Designing a minibinder against an Aeromonas substrate-binding periplasmic protein

Target sequence: MLGLLLLLQSFSSLDKVDNNDIVFYSEQHLPLNGIGADGKPTGFAVETLFLIMKRMGYQEPKIHFLSWADSWYFATQRPNAVLFSTAKTKNRESLFKWACAITTSKISLLSNKDIYIESLKDLHKYKIGVIKADAGEQILLNYNVPTENLYQVSQGEQLIKQLLKNRTDMIAYNESVFNYVNKGVRYKVDGVKSIITLANIPTCFAFNKSVPIKFYKNFVSSFSYVQKTEEYLALKKEYGL

Starting binder: MNFKEILEDIKDKPKGVFEATSGFIKNRVDKMSKEEVEELLELLKELEKRFPELEGEFKSLEKNFKNRLKELE

The predicted pose of the binder on its target:
Amino acid sequence: MLGLLLLLQSFSSLDKVDNNDIVFYSEQHLPLNGIGADGKPTGFAVETLFLIMKRMGYQEPKIHFLSWADSWYFATQRPNAVLFSTAKTKNRESLFKWACAITTSKISLLSNKDIYIESLKDLHKYKIGVIKADAGEQILLNYNVPTENLYQVSQGEQLIKQLLKNRTDMIAYNESVFNYVNKGVRYKVDGVKSIITLANIPTCFAFNKSVPIKFYKNFVSSFSYVQKTEEYLALKKEYGL
Amino acid sequence: MNFKEILEDIKDKPKGVFEATSGFIKNRVDKMSKEEVEELLELLKELEKRFPELEGEFKSLEKNFKNRLKELE
């Protein structure tokens, strides 16, 4: 059962739970967070996290960059896990303790095709690329968009590739992340626009409930303090926030 | 890895745990045997009765399993 899953993961650094450290999980999701060209953690959310941890007196934390689905699952299962750049959706609210907001994520249906959506019924006509388990997919599933219309991938580059090859008519994705990823791919999709905005959702640090309350409260207060600092304001300006 | 037990554990959990679990399973469907997929499809029918508000997510996971069965035939 859970022991079998832990056994498989105990052969990787992702399974370490007894090092006394809080462990952070997220996906490759630049400009918010990911591994940069220099091989180091980077992005607005990562640098914000580092400022918070420094304020708390901690070394830079261990961050695991996995697919969103895996990061989210492990954050619900592992003690002392923190999922970050997490859209605070209704179904996620009760799973975690929250420190908000890193930013507000604008999640939209995006396409380079001439598409007009008048009602949710119109979505039945289209093939829509989604990231497995992200807020875009969950919003569409909650609207009862037929599953045969949803084309699941694990990474943003795959969404763009599918759209470029006309395998999908549009994609459900974070607008700023799309723009970043599309600039970085070999064959970008030109002329992409927002067809409809699905949601504007606060994007936060989501703490597994096992994280000690004292650490969590210190993190929240340090986050509030950091947001008033000159260094943080410069960081926001750097990322266009 | 025992996916049946992973899915059965959500019976008494908040519905958001199923959403996370579903995503995790979807990433691993390509490695499942025919027997595993068939067992999980039966379990999904029972879980759907318990969590009707998650019908879309169940159908999404079901689609992944059915596609896997076609690959294995």
């Amino acid at each position: 059962m859970l022991g079998l899953l832990l056994l498989l993961q105990s052969f990787s650094s992702l399974d370490k739970v007894d090092n006394n450290d809080i462990v952070f999980y997220s996906e490759q999701h630049l400009p918010l967070n990911g591994i940069g060209a220099d091989g180091k953690p980077t992005g607005f959310a990562v640098e914000t996290l580092f400022l918070i941890m420094k304020r708390m007196g901690y070394q830079e934390p261990k961050i695991h960059f996995l697919s969103w689905a895996d990061s989210w699952y492990f954050a619900t299962q592992r003690p002392n896990a923190v999922l970050f750049s997490t859209a605070k959706t209704k179904n996620r609210e009760s799973l975690f303790k929250w420190a908000c907001a890193i930013t507000t994520s604008k999640i939209s249906l995006l396409s380079n095709k001439d598409i007009y959506i008048e009602s949710l019924k119109d979505l039945h006509k289209y093939k829509i690329g989604v990231i497995k388990a992200d807020a875009g997919e969950q919003i569409l599933l909650n609207y009862n968009v037929p599953t045969e219309n949803l084309y699941q991938v694990s990474q943003g580059e795959q969404l763009i590739k599918q759209l470029l090859k006309n395998r999908t008519d549009m994609i459900a994705y974070n607008e700023s992340v799309f723009n970043y990823v599309n600039k970085g791919v070999r064959y970008k999709v030109d002329g992409v626009k927002s067809i409809i905005t699905l949601a504007n959702i606060p994007t936060c640090f989501a703490f597994n409930k096992s994280v000690p309350i004292k650490f969590y409260k210190n993190f929240v207060s340090s986050f509030s303090y950091v947001q008033k600092t000159e260094e943080y304001l410069a960081l926001k300006k750097e990322y266009g926030l | 890895m025992n996916f049946k037990e992973i899915l059965e554990d959500i019976k008494d959990k908040p519905k958001g745990v199923f959403e996370a679990t579903s995503g995790f399973i979807k990433n691993r469907v390509d490695k499942m045997s025919k027997e595993e997929v068939e067992e999980l499809l039966e379990l999904l029918k029972e879980l759907e009765k318990r969590f009707p508000e998650l019908e879309g997510e169940f159908k999404s996971l079901e689609k992944n399993f059915k596609n896997r069965l076609k690959e294995l035939e």

All structures and binding effects described here are computed, and none has been measured.

1. The first variant changes Glu5 to Lys and Lys63 to Pro. Due to these substitutions, the predicted interaction is severely undermined, and no reliable complex emerges. Glu5 has no lasting contact, but Lys63, in the binder's fourth helix, lies against target Thr147 and Glu148 and hydrogen-bonds to the backbone of Thr147 and Leu150. Proline cannot make those bonds and tends to disrupt helices, so it is the likelier cause. The starting design remains the baseline.

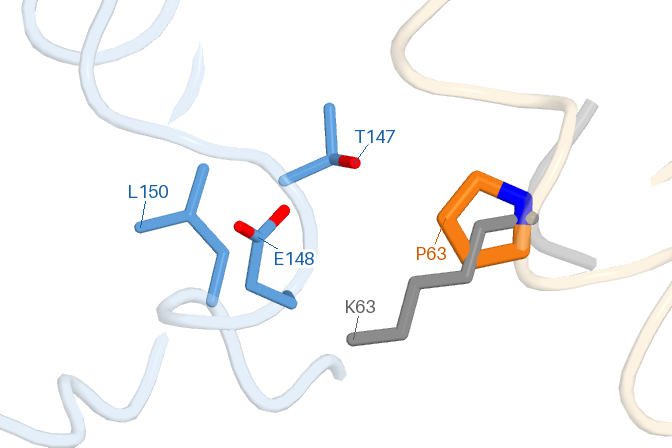
Lys63 to Pro, laid onto the earlier pose near target Thr147, Glu148 and Leu150, with the old side chain gray, the new one orange and target residues blue. Each close-up shows one of several predicted models, with close polar atoms joined by dashes; the text counts only contacts that most of the models share.

2. Were the binder to take on Ile10 to Val and Lys63 to Arg, the predicted result would be better binding. Position 10 stays clear of the target. Arg63 keeps a long, positive side chain against target Thr147 and the acidic Glu148, but gives up the backbone hydrogen bonds, which therefore seem dispensable. The contacts do not explain the gain. Both substitutions enter the baseline.

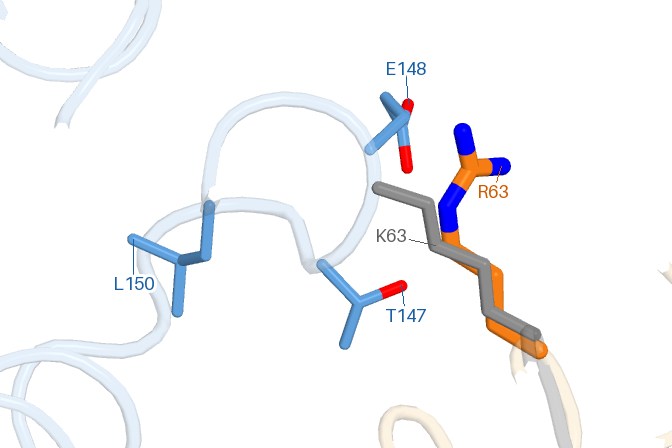
Lys63 to Arg, beside target Thr147, Glu148 and Leu150.

3. Should the binder carry Glu19 to Pro, Phe24 to Trp and Leu54 to Phe, its predicted affinity will hold about steady. In the second helix, Pro19 still meets target Trp72 but loses the hydrogen bond to Asn91, while Trp24 keeps target Tyr73 and trades Phe74 for Asp70. Phe54, in a loop, settles against target Asn91, and binder Pro14 leaves target Leu95. Gains and losses may cancel. The baseline is unchanged.

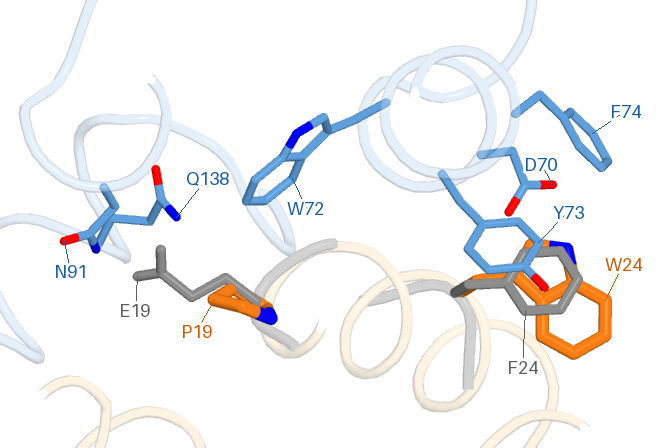
Phe24 to Trp and Glu19 to Pro, with target Asp70, Trp72, Tyr73, Phe74 and Asn91.

4. Where Val17 to Tyr, Arg28 to His and Glu57 to Gln are made, modelled affinity climbs. Val17 only grazes the target, whereas the larger Tyr17 rests on its Thr76 and Leu95. His28 replaces a salt bridge to target Asp70 with a hydrogen bond and close contact. Gln57 removes a negative charge near target Glu137, hydrogen-bonds to Gln138 and touches Leu141. Better filling and relief of repulsion could both contribute. All three are carried forward.

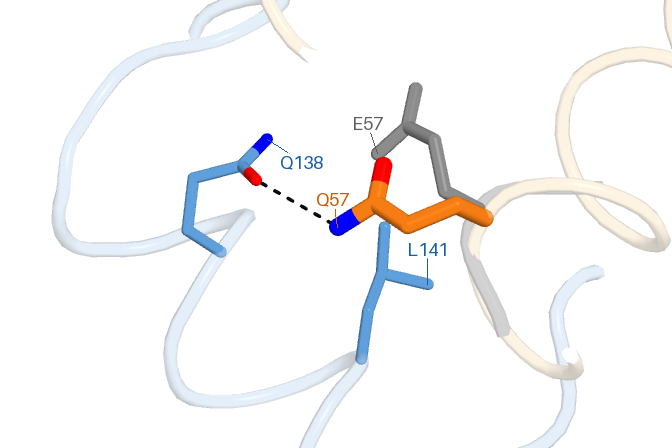
Glu57 to Gln, beside target Gln138 and Leu141.

5. Compared with the baseline, the binder carrying Glu19 to Tyr, Thr21 to Phe and Gln57 to Phe shows a large loss of predicted affinity. The rings all find partners: Tyr19 meets target Trp72 and Asn91, Phe21 adds Gln77 to its contact with Tyr73, and Phe57 meets Gln138 and Leu141. However, the hydrogen bonds from position 19 to target Asn91 and from 57 to Gln138 disappear. Aromatic bulk may be a poor exchange for polar pairing here. The baseline stands.

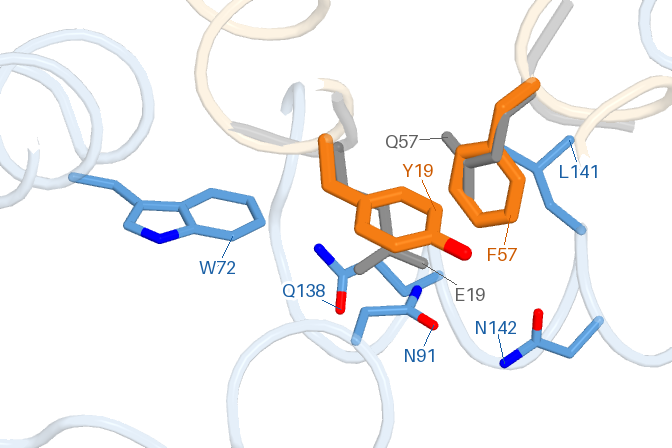
Glu19 to Tyr and Gln57 to Phe, among target Trp72, Asn91, Gln138 and Leu141.

6. Applied to the baseline, Tyr17 to Trp, Gln57 to Leu and Arg63 to Leu strongly disfavor binding in the prediction. The binder shifts, and each site loosens. Trp17 leaves target Thr76 and only brushes Gln77 and Leu95. Leu57 cannot hydrogen-bond to target Gln138 and scarcely reaches Leu141, while Leu63 keeps target Glu148 but loses Thr147. Greater hydrophobicity apparently does not make up for poorer fit. None is kept.

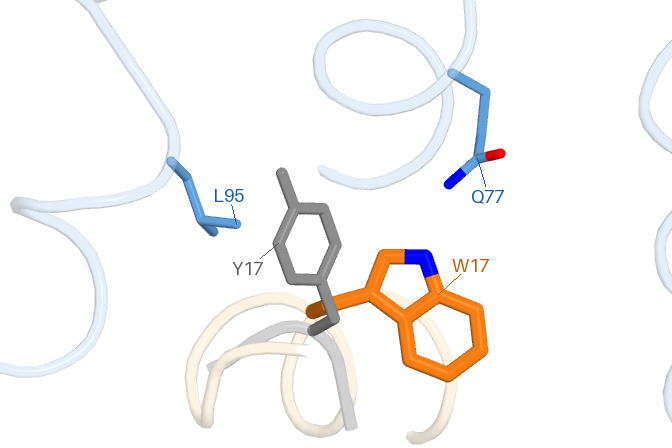
Tyr17 to Trp near target Gln77 and Leu95, with the old binder laid onto the new pose.

7. Due to His28 to Arg, Gln57 to Glu and Asn64 to Thr, the computed interaction is greatly weakened, and the binder cannot be placed reliably. The baseline hydrogen-bonds through these positions to target Asp70, Gln138 and Gln152, respectively. Two substitutions restore starting residues, including the acid that sat near target Glu137. Renewed repulsion may contribute, but both residues were compatible with the starting complex, so the size of the loss is unexplained. The baseline stays.

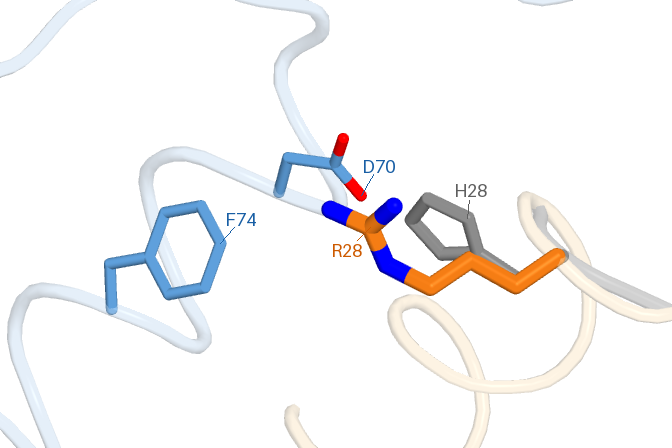
His28 to Arg, laid onto the earlier pose beside target Asp70 and Phe74.

8. Were the binder to take on Gly16 to Tyr, Phe24 to Val and Asn27 to Ser, the expected result would be a major loss of binding. No dependable complex is found. In the baseline, Gly16 skims target Trp72, Asn91 and Leu95, where a ring may not fit. Phe24 covers target Asp70, Tyr73 and Phe74, and Asn27 hydrogen-bonds to Ser67, Asp70 and Ser154. Shorter side chains probably cannot span these sites. The variant is dropped.

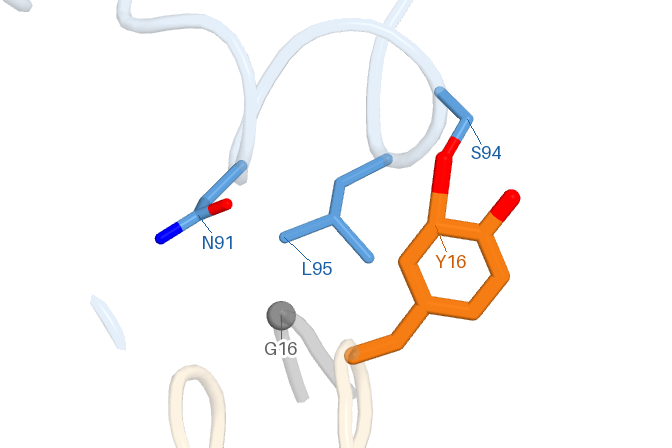
Gly16 to Tyr, near target Asn91, Ser94 and Leu95.

9. Should the binder carry Ala20 to Phe, Phe24 to Trp and Asn27 to Glu, its predicted affinity will fall sharply. The binding arrangement becomes uncertain. Trp24 was accommodated in variant 3, so suspicion falls mainly on the other two. Ala20 already touches target Trp72, perhaps leaving no room for a ring, and Glu27 would put an acid where asparagine bonds to target Asp70. The baseline is retained.

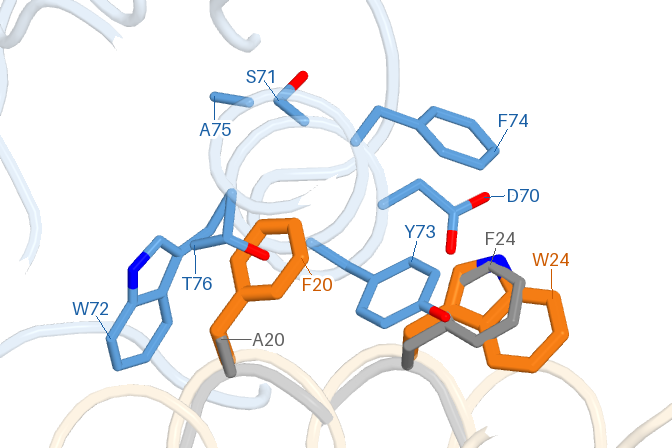
Phe24 to Trp and Ala20 to Phe, laid onto the earlier pose by target Asp70, Trp72, Tyr73 and Phe74.

10. Where Pro14 to Tyr, Gly16 to Met and Ser60 to His are made, modelled affinity drops steeply, leaving no trustworthy pose. In the baseline, Pro14 lightly touches target Ser94, Gly16 lies near Asn91 and Leu95, and Ser60 sits against Leu141 while hydrogen-bonding to Gln152. Every replacement is larger, so crowding is plausible, though it cannot be assigned to one site. Nothing is carried forward.

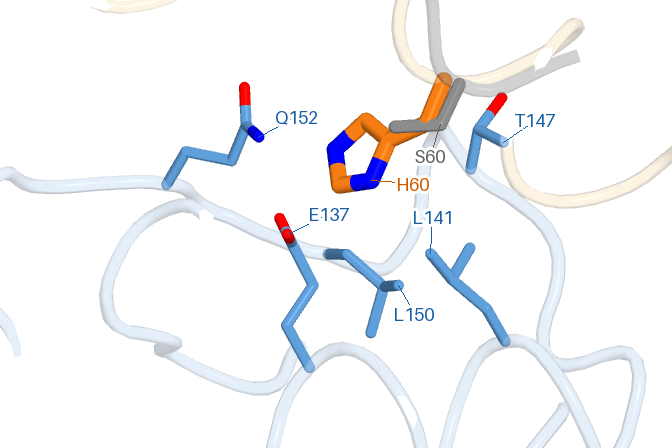
Ser60 to His, among target Glu137, Leu141, Thr147 and Gln152.

11. Compared with the baseline, the binder carrying Asp12 to Gly, Lys15 to Pro and Asn64 to Thr shows a gain in predicted affinity. Position 12, in a loop, makes no lasting contact, Pro15 has less contact with target Asn91 than lysine did, and Thr64 loses the hydrogen bond to target Gln152. These contacts do not account for the gain. A flexible glycine and a proline near the start of the second helix may suit the binder's own fold. This becomes the baseline, in which Gln57 now hydrogen-bonds to target Asn142.

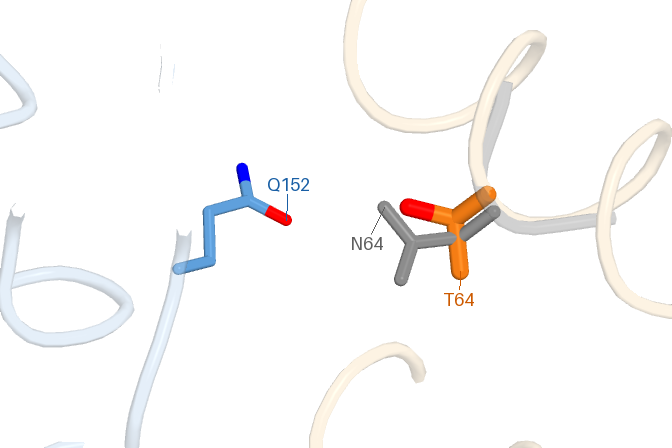
Asn64 to Thr, beside target Gln152.

12. Applied to the baseline, Glu19 to Arg and Ala20 to Leu are predicted to disfavor binding heavily. No credible complex forms. Glu19 lies among target Trp72, Asn91 and Gln138 and hydrogen-bonds to Asn91, and arginine both lengthens it and reverses its charge. Leu20, like Phe20 before it, may be too bulky against target Trp72. Neither is kept.

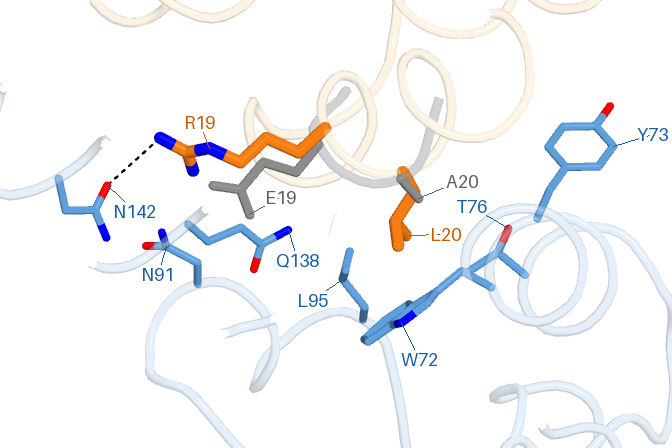
Ala20 to Leu and Glu19 to Arg, near target Trp72, Tyr73, Asn91 and Gln138.

13. Due to Glu19 to Asp and Gln57 to Leu, the predicted interaction is undermined. The shorter Asp19 keeps target Trp72 and hydrogen-bonds to both Asn91 and Gln138, though it nestles less closely against them. Leu57 still touches target Leu141 but loses the bond to Asn142. Together with variants 5 and 6, this suggests that position 57 benefits from a polar tip. The baseline holds.

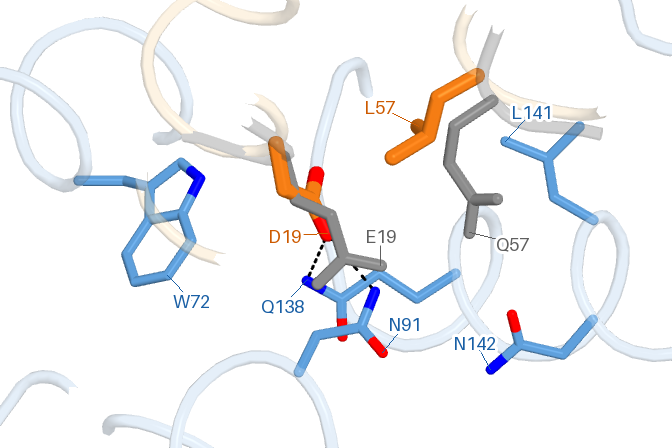
Glu19 to Asp and Gln57 to Leu, with target Trp72, Asn91, Gln138, Leu141 and Asn142.

14. Were the binder to take on Gly23 to Val and Lys59 to Leu, the computed result would be far weaker binding. Position 59 only grazes target Thr147 either way. Gly23 lies near target Ala69 and Ala133, and valine presses on both and on Trp72. Meanwhile binder Thr21 leaves target Tyr73, Lys26 loses its salt bridge to Glu137, and Asn27 its bond to Ser154. The added side chain may act as a wedge, gaining local contact at its neighbors' expense. The variant is set aside.

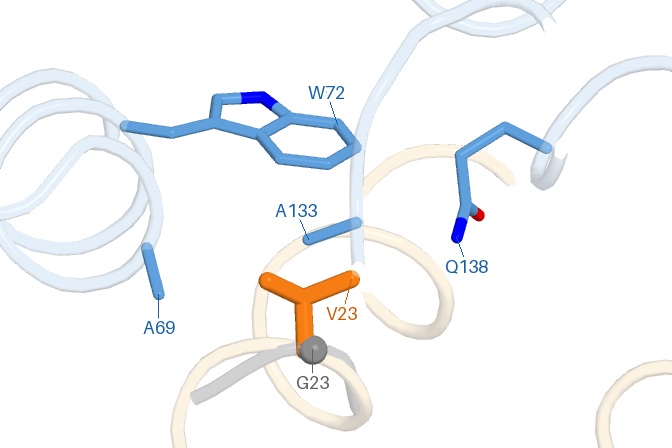
Gly23 to Val, among target Ala69, Trp72 and Ala133.

15. Should the binder carry Gly23 to Tyr and Asn27 to Asp, its expected affinity will fall a long way. Tyr23 reaches target Trp72, Lys132 and Ala133 and hydrogen-bonds to Glu137, but binder Lys26 again loses its salt bridge, and His28 and Ser60 lose some contact. Asp27 keeps the bond to target Ser67 and pairs with Lys132, yet gives up the bonds to Asp70 and Ser154 and sits near Asp70's like charge. Crowding and repulsion probably outweigh the additions. The baseline is unchanged.

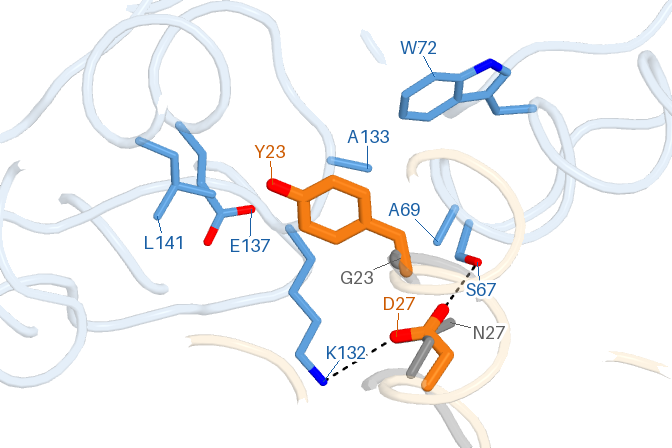
Asn27 to Asp and Gly23 to Tyr, with target Ser67, Trp72, Lys132, Ala133 and Glu137.

16. Where Val10 to Ile, Pro15 to Asp and Gln57 to Glu are made, predicted affinity declines. Position 10 remains away from the target, and position 15 still just brushes target Asn91. Glu57 loses target Leu141 and the hydrogen bond to Asn142, and brings negative charge back near Glu137. This is the clearest interface explanation and agrees with variants 4 and 7, though effects on the fold remain possible. None is adopted.

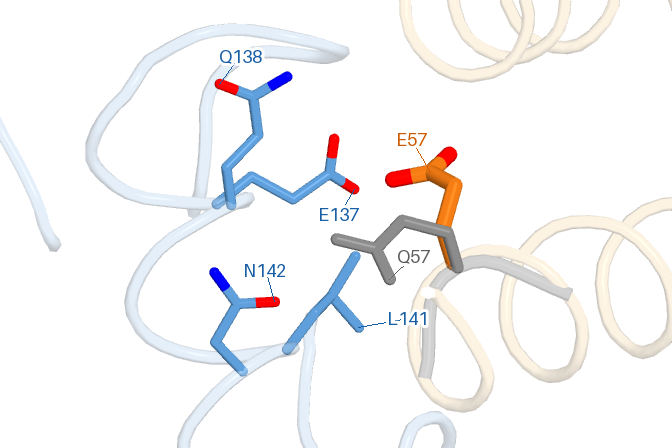
Gln57 to Glu, near target Glu137, Leu141 and Asn142.

17. Compared with the baseline, the binder carrying Ala20 to Asp, Thr21 to Arg and Phe24 to Leu shows a severe loss of predicted affinity, with no reliable placement. The original residues together cover target Trp72, Tyr73 and Phe74. Introducing charges against this aromatic patch is probably costly, as is removing the ring at 24. The baseline stays.

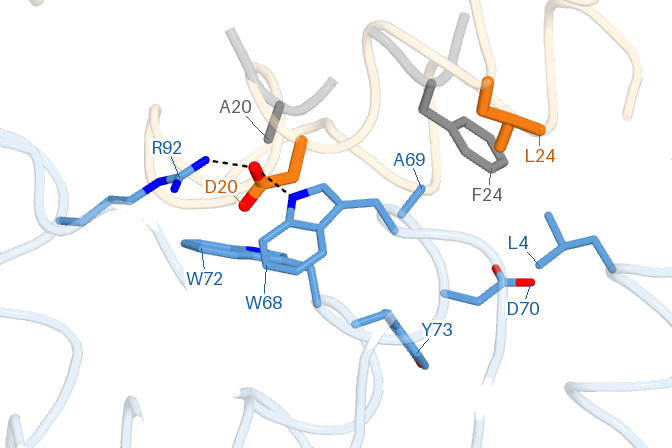
Ala20 to Asp and Phe24 to Leu, near target Ala69, Asp70, Trp72 and Tyr73.

The best design overall is variant 11, predicted to bind far better than the start. It carries Ile10 to Val, Asp12 to Gly, Lys15 to Pro, Val17 to Tyr, Arg28 to His, Glu57 to Gln, Lys63 to Arg and Asn64 to Thr.

Final binder: MNFKEILEDVKGKPPGYFEATSGFIKNHVDKMSKEEVEELLELLKELEKRFPELEGQFKSLERTFKNRLKELE

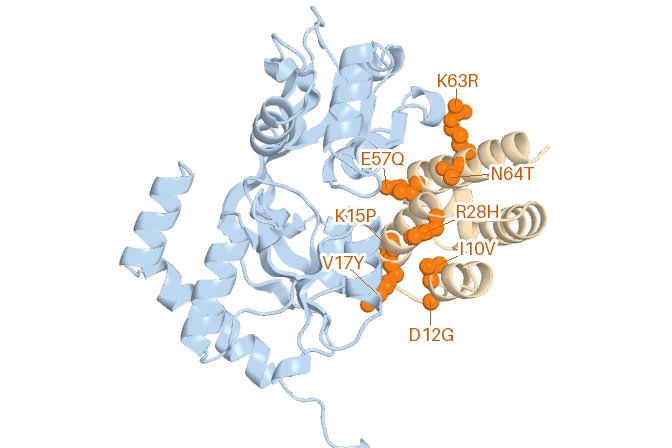
The final complex, with the target pale blue, the binder pale orange and side chains that differ from the start as orange spheres.

No substitution was tested alone, so preferences at single positions are inferences. On the binder's second helix, the predictions favor Tyr17 against target Thr76 and Leu95, a small Ala20 against Trp72, Thr21 against Tyr73, and an aromatic residue at 24 over Tyr73 and Phe74. Around these, they favor Glu19 bonding to target Asn91, Lys26 pairing with Glu137, and Asn27 and His28 bonding to Asp70. On the fourth helix, they favor a neutral, polar Gln57 by target Leu141 and Asn142, a small Ser60 bonding to Gln152, and Arg63 along Thr147 and Glu148.

The predictions argue against added bulk at binder positions 16, 20, 23 and 60, acids at 27 and 57 near the target's own acids, hydrophobic replacements at 57, and proline at 63. They favor close fit and matched charge over simply adding contacts.